Scientist: The target is a rhodanese domain-containing protein from Kiritimatiellota, possibly a single domain of it.

Target sequence: MTARSTINTGVAVATLALCAQFLYAAEDCSSGVCSLSSAPKASKAHNLNTFEMKAIVDSGKAVILDARSGEYDDGYRIPGAKSLNSESTPEEIAAIIPSKESPVVTYCGNLKCPASAELAKHLKALGYTNVKEYPEGIAGWREAGGDVDKVK

Starting minibinder: SEEEEEEEERRREFLEYFEMMKKMIIRLIKQGNEEQLRRFWDFMRENFSEEEVEEFRRRLEELLQ

Predicted starting complex, target first:
Amino acid sequence: MTARSTINTGVAVATLALCAQFLYAAEDCSSGVCSLSSAPKASKAHNLNTFEMKAIVDSGKAVILDARSGEYDDGYRIPGAKSLNSESTPEEIAAIIPSKESPVVTYCGNLKCPASAELAKHLKALGYTNVKEYPEGIAGWREAGGDVDKVK
Amino acid sequence: SEEEEEEEERRREFLEYFEMMKKMIIRLIKQGNEEQLRRFWDFMRENFSEEEVEEFRRRLEELLQ
Repeated sequence: MTARSTINTGVAVATLALCAQFLYAAEDCSSGVCSLSSAPKASKAHNLNTFEMKAIVDSGKAVILDARSGEYDDGYRIPGAKSLNSESTPEEIAAIIPSKESPVVTYCGNLKCPASAELAKHLKALGYTNVKEYPEGIAGWREAGGDVDKVK
Repeated sequence: SEEEEEEEERRREFLEYFEMMKKMIIRLIKQGNEEQLRRFWDFMRENFSEEEVEEFRRRLEELLQ
């Protein structure tokens, strides 16, 4: 086995080298203040990064809200997400969020989309006390390799 | 003891987190998405011990073989 053995050896070495680079790629930021946890608890109290969001989605412990509406709602959701927006009535919101203390995460299309923040503000004005945002939205979720569900 | 209970709970949380994340992180590695991988490893170092981060890497390497 000449060509197959040579290919396996070369591929394994190159793969390990590339994986090692990616496994260690984020070393430069550890000494600075560029991490979300270096902010005064901002990411855990208000804004989530994708990796926090993935854990929350998979846990099933929070109500996940897609704030997109109209033509911006393409029928794909971060798994388990429900649709509400800043135009939703208190009755519509109460039907989806079990209590004012329920953990809630809002998201929309991407970092430039204001609908998530608008929905979060609307919920807080109605007395919901445990509202966080996922600012990267479904675009950031997909870019990071997150699965999506198609809803009809 | 309280310390042993905390270690057991932390071990369970780590293992559950690995199972939740492994497919996403492997996909990012195969895509060569350096920016998202940098953010992931920053997040890991901020939330997990150095030993746990190294174990996470080792487990990913086993899956990539």

Colleague: All structures and changes in binding here are predictions, not measurements.

Scientist: The first trial combines I29Q, L37I and R39A. In the binder's second helix, Leu37 packs against target Phe22 and Arg39 forms a salt bridge with target Glu136; Ile29, in the first helix, has no steady contact. What happens?

Colleague: Predicted affinity decreases, and the variant has no reliable pose. Alanine cannot make the salt bridge, and isoleucine branches differently from leucine, but these possible costs cannot be separated. The starting design remains the baseline.

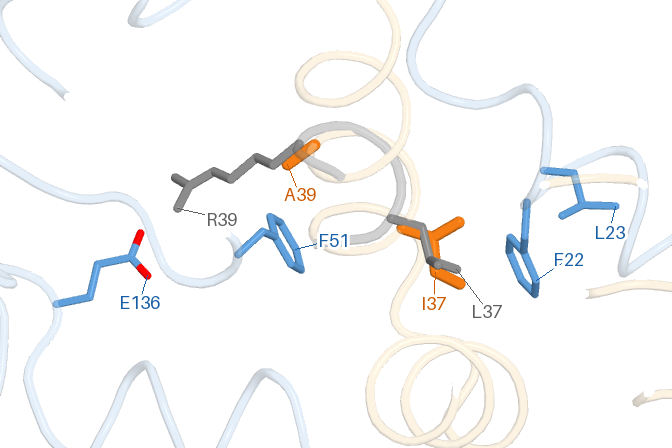
R39A and L37I near target Phe22 and Glu136, with old side chains gray, new ones orange and target residues blue. Dashes in these pictures mark polar contacts in a single prediction; a bond that most other predictions lack is treated as absent in the text.

Scientist: What about R39L, D42F and F43N, all in the second helix? Besides Arg39's salt bridge, binder Asp42 grazes target Ala26, and binder Phe43 rests on target Phe51 and Glu52.

Colleague: Predicted binding is weaker, so the baseline stays. The binder's placement is uncertain. Losing both a charge pair and an aromatic contact could explain the drop, though neither is tested alone.

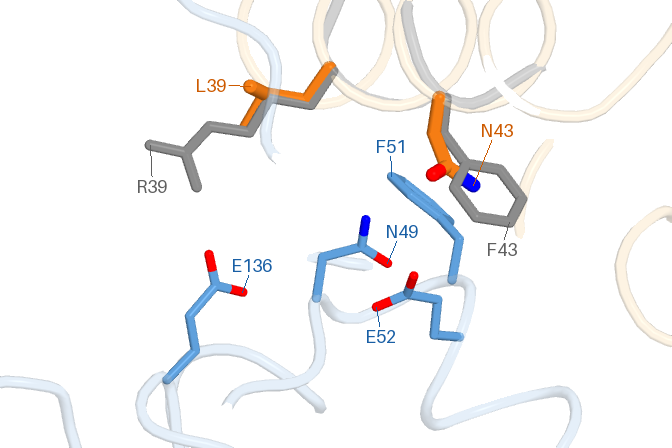
F43N and R39L near target Phe51, Glu52 and Glu136.

Scientist: Take Y17N by itself. Tyr17, in the binder's first helix, lies against target Ala55.

Colleague: It is predicted to be harmful and is dropped. There is no dependable pose, but a short, polar asparagine is probably a poor substitute for a ring beside alanine's methyl group.

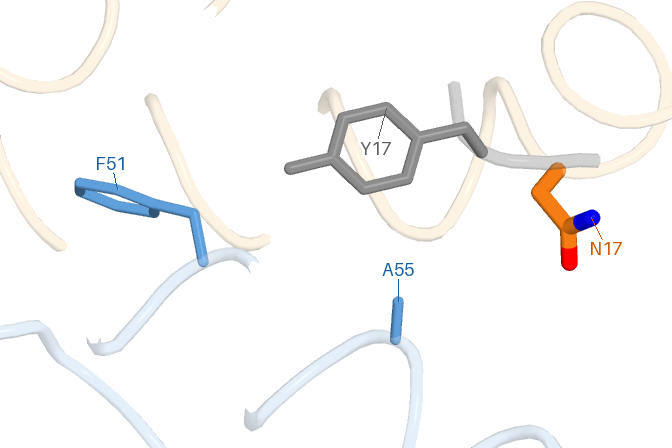
Y17N beside target Phe51 and Ala55.

Scientist: And W41S? That second-helix tryptophan only brushes target Phe22 and Ala26.

Colleague: It is predicted to be harmless, but not helpful, so Trp41 stays. Serine still grazes Phe22. The pose shifts: binder Tyr17 and Met20 reach target Lys54 as Met21 and Met24 leave it, among other exchanges. The large ring apparently contributes little in this design.

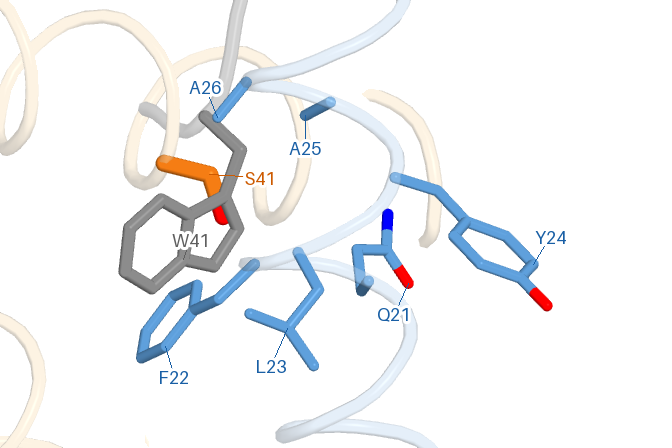
W41S near target Phe22, Leu23 and Ala26.

Scientist: Next door, D42R reverses the charge of the binder residue that skims target Ala26.

Colleague: Predicted affinity is about the same, and the baseline is unchanged. Charge may matter little at this peripheral position, though the variant's pose is too uncertain to say what arginine touches.

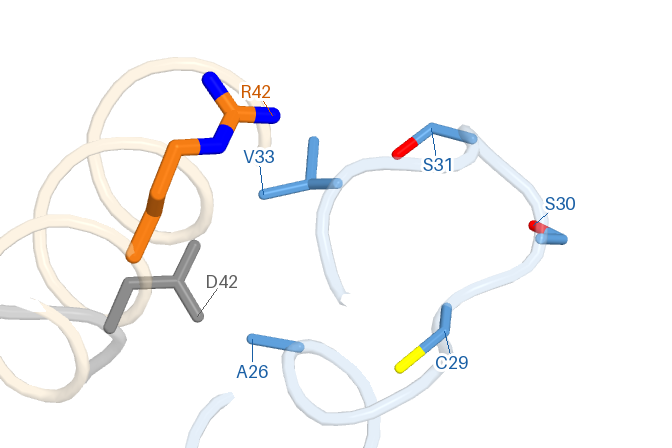
D42R near target Ala26, Cys29 and Ser30.

Scientist: How does L37N fare alone, given that binder Leu37 packs against target Phe22?

Colleague: That is a predicted loss, and the leucine is retained. No trustworthy pose emerges. Asparagine is similar in size but polar, which suggests that Phe22 needs a hydrophobic partner.

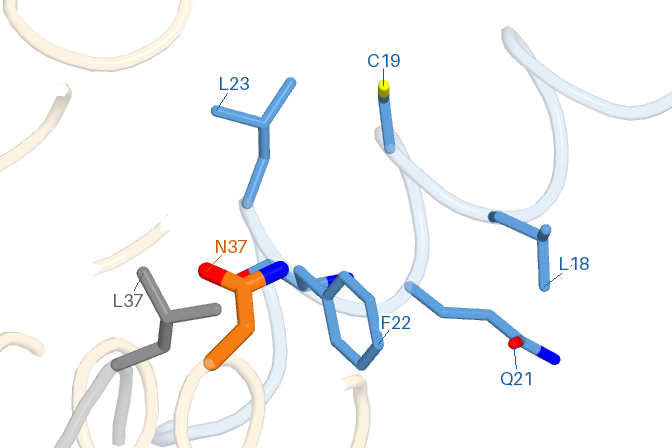
L37N beside target Cys19, Phe22 and Leu23.

Scientist: Consider Q36Y. Gln36, in the binder's second helix, makes only glancing contact with target Phe51 and Ala144.

Colleague: Predicted affinity increases, and this becomes the baseline. Tyr36 hydrogen-bonds to target Glu136 and packs against target Glu143 and Ala144. The ring probably fills space that glutamine leaves open while presenting a hydroxyl to the acid. As the pose adjusts, binder Lys23 pairs with target Asp147, and binder Arg39 gains contact with target Phe51 while Met24 loses it.

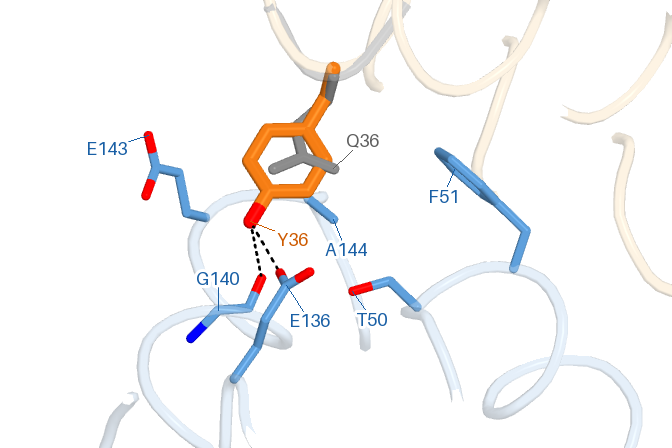
Q36Y among target Glu136, Glu143 and Ala144.

Scientist: Now E3G, M20A and Y36N together. Binder Glu3 has no regular partner, first-helix Met20 lies on target Ala55 and Asp58, and Tyr36 has the contacts you just described.

Colleague: The set is predicted to be harmful and is discarded. Asn36 merely grazes target Phe51, Ala20 keeps only target Asp58, and Gly3 remains off the interface. Binder Met24 returns to Phe51 as Arg39 leaves it. Losing the tyrosine is a plausible cause, although the other replacements may contribute.

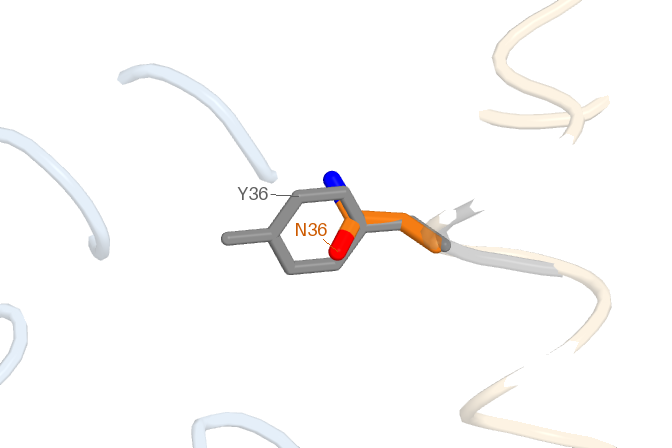
Y36N on the binder, with no target residue close enough to be drawn.

Scientist: What does Y17F do? It removes just the hydroxyl from the binder ring touching target Ala55.

Colleague: It brings a large predicted gain and sets a new baseline. Phe17 itself has no steady target contact, but the pose moves so that binder Met21 reaches Ala55 and binder Met24 regains target Phe51. Given the asparagine result, a wholly nonpolar ring may seat this helix best. The contacts alone do not explain so large an effect.

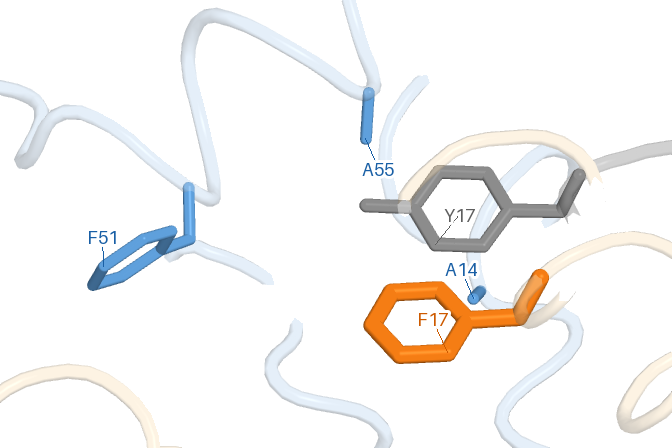
Y17F near target Phe51 and Ala55.

Scientist: How about E50P, in the binder's third helix, where Glu50 has no lasting target contact?

Colleague: Predicted binding is essentially unchanged, and the replacement is not adopted. The pose shifts, but Pro50 also finds no partner. Proline often disrupts helices, and may be tolerated here because it sits near the start of one.

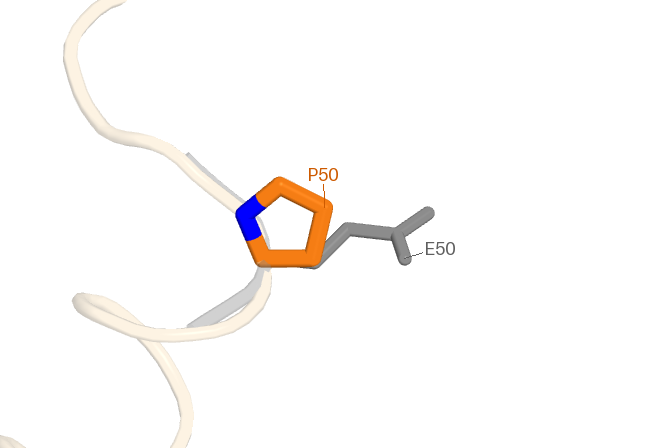
E50P on the binder, with no target residue within drawing range.

Scientist: Another trial joins M21T, Y36Q and F43Y. First-helix Met21 touches target Phe51, Lys54 and Ala55; Tyr36 engages target Glu136, Glu143 and Ala144; Phe43 covers target Phe51 and Glu52.

Colleague: Predicted affinity decreases sharply, so the baseline holds. No pose is convincing. Returning to Gln36 undoes an earlier predicted gain, which makes it a suspect, but this trial cannot apportion the loss.

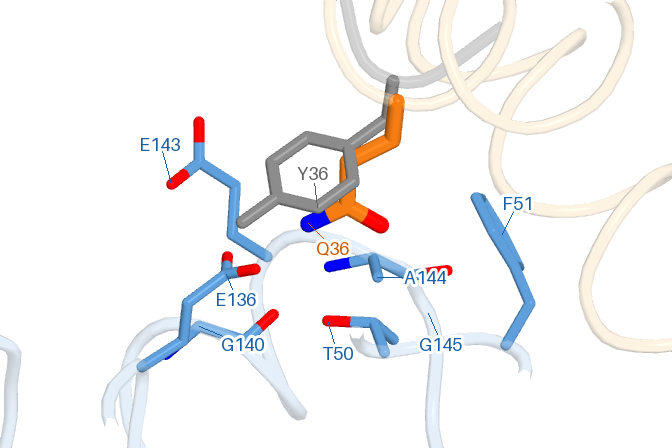
Y36Q near target Glu136, Glu143 and Ala144.

Scientist: And M24E, L28K and Y36F? In the binder's first helix, Met24 sits against target Thr50, Phe51, Lys54 and Ala144, and Leu28 against Ala144. Tyr36 still hydrogen-bonds to target Glu136.

Colleague: Predicted binding is much weaker, and none is kept. The binder cannot be placed reliably. Charges on a largely nonpolar contact surface would be costly to bury, and phenylalanine cannot make tyrosine's hydrogen bond. Either or both could be responsible.

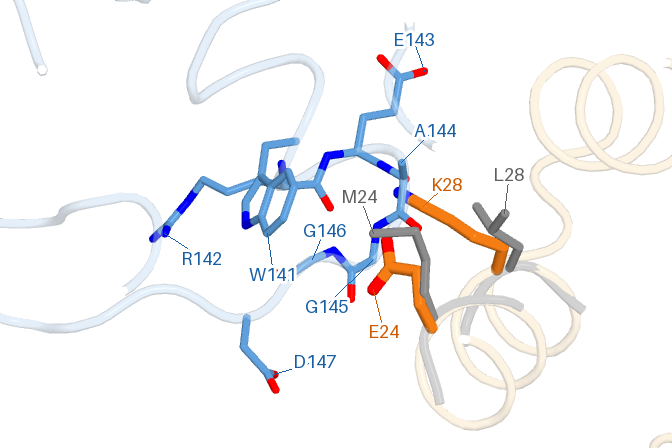
M24E and L28K near target Glu143, Ala144 and Gly145.

Scientist: Suppose M20A is paired with F43Y. Binder Met20 contacts target Ala55 and Asp58 and has a backbone hydrogen bond to target Lys54. Binder Phe43 lies on target Phe51 and Glu52.

Colleague: The pair is predicted to be helpful, and both enter the baseline. In a shifted pose, Ala20 keeps the hydrogen bond and the Asp58 contact, while Tyr43 adds target Asn49 to its partners. Tyrosine may suit this partly polar edge, and alanine may let the helix settle closer, but neither earns the credit alone. Both appear in earlier losing combinations, so a group's result does not judge each member.

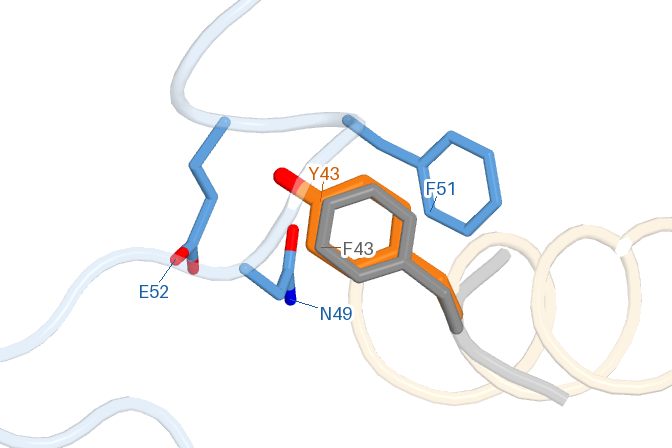
F43Y beside target Asn49, Phe51 and Glu52.

Scientist: What of M21T, Q31R and S49T? Binder Met21 packs against target Phe51, Lys54 and Ala55, Gln31 at the end of the first helix grazes target Glu143, and loop residue Ser49 has no steady contact.

Colleague: Predicted binding is stronger, and all three are carried forward. Thr21 keeps only Lys54, Arg31 brushes target Arg142 and Gly145, and Thr49 stays clear. The pose shifts, bringing binder Phe17 and Ile25 onto Phe51 and binder Ala20 onto Ala55. The smaller threonine may make room for its neighbors, though its effect is not isolated.

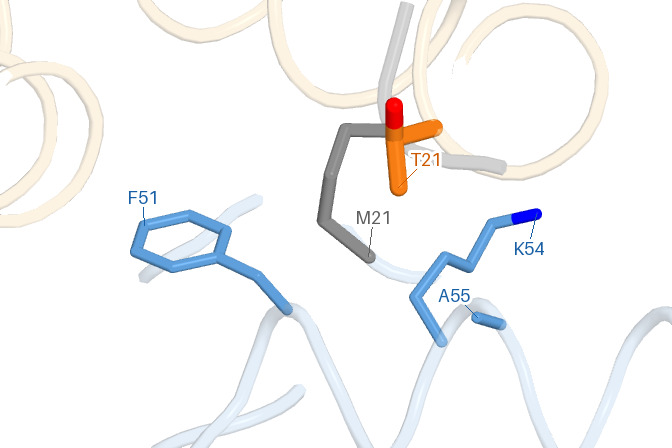
M21T next to target Phe51, Lys54 and Ala55.

Scientist: Then E34R, where the binder's second-helix glutamate leans on target Phe22?

Colleague: There is no appreciable predicted change, so Glu34 stays. Arg34 makes no steady contact, suggesting that this touch on Phe22 matters less than Leu37's.

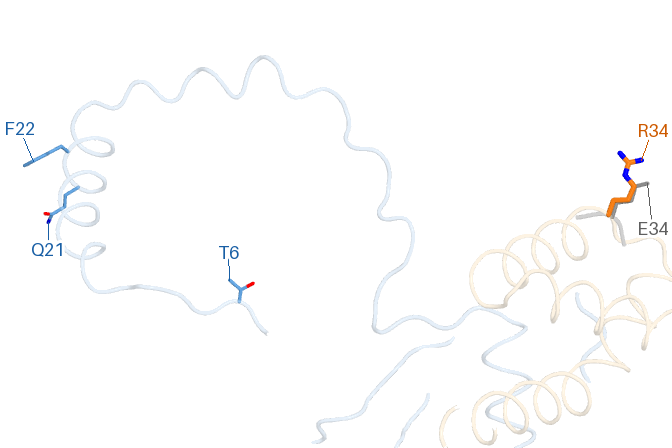
E34R near target Gln21 and Phe22.

Scientist: And E34D, R38E and R57H together? Binder Glu34 touches target Phe22, Arg38 has no stable partner in this baseline, and third-helix Arg57 lies along target Leu23 and Tyr24.

Colleague: The result is a large predicted loss, and the baseline stands. None of the new residues holds a target contact. The pose moves, binder Asn33 loses its hydrogen bond to target Glu143, and binder Tyr36 gains contacts with target Thr50 and Phe51. Since position 34 tolerates arginine, losing Arg57's long reach or reversing the charge at 38 seems likelier to matter, though aspartate is not cleared.

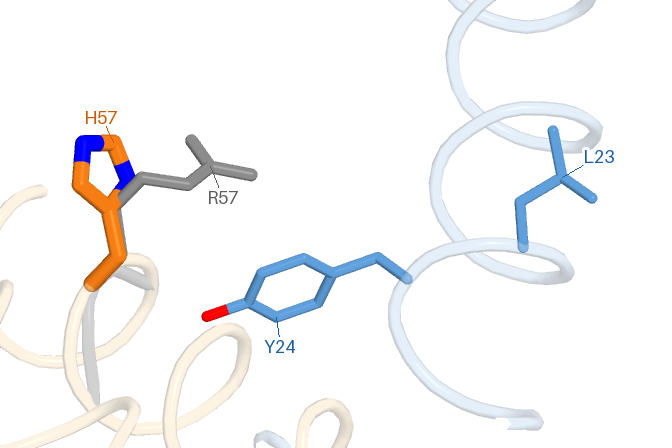
R57H near target Leu23 and Tyr24.

Scientist: Which design comes out best overall?

Colleague: The one carrying Y17F, A20 in place of methionine, and the other retained replacements: M21T, Q31R, Q36Y, F43Y and S49T. Its predicted binding is far stronger than the starting design's, and its interface is modelled with confidence.

Final sequence: SEEEEEEEERRREFLEFFEATKKMIIRLIKRGNEEYLRRFWDYMRENFTEEEVEEFRRRLEELLQ

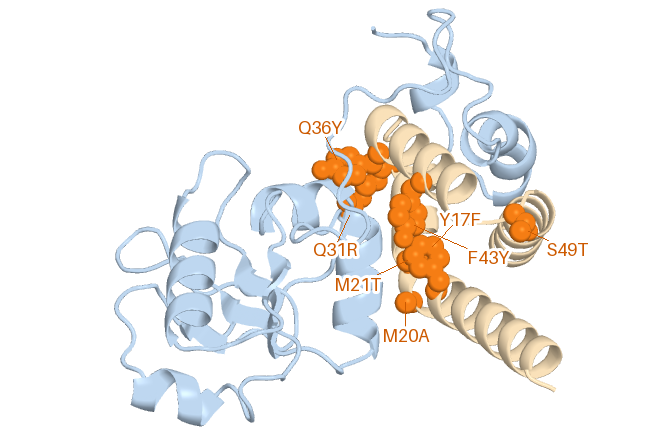
The final complex, with the target pale blue, the binder pale orange and side chains that differ from the start as orange spheres.

Scientist: So what does this target want from a binder?

Colleague: The predictions favor a mostly hydrophobic surface around target Phe51, supplied by binder Phe17, Met24, Ile25, Phe40 and Tyr43, with Leu28 against target Ala144. Single replacements most clearly support phenylalanine at 17, tyrosine at 36 to reach target Glu136, and leucine at 37 against target Phe22. Small residues at 20 and 21 fit beside target Lys54, although that evidence comes from combinations.

Around the edges, the model pairs binder Arg39 with target Glu136 and binder Arg27 with target Asp147, and lays binder Arg57 along target Leu23 and Tyr24. Binder positions 34, 41, 42 and 50 each tolerate the single replacement tried.

The predictions argue against small polar residues at 17 and 37. Less directly, they warn against giving up Tyr36, putting charges at 24 and 28, or removing the arginines at 39 and 57.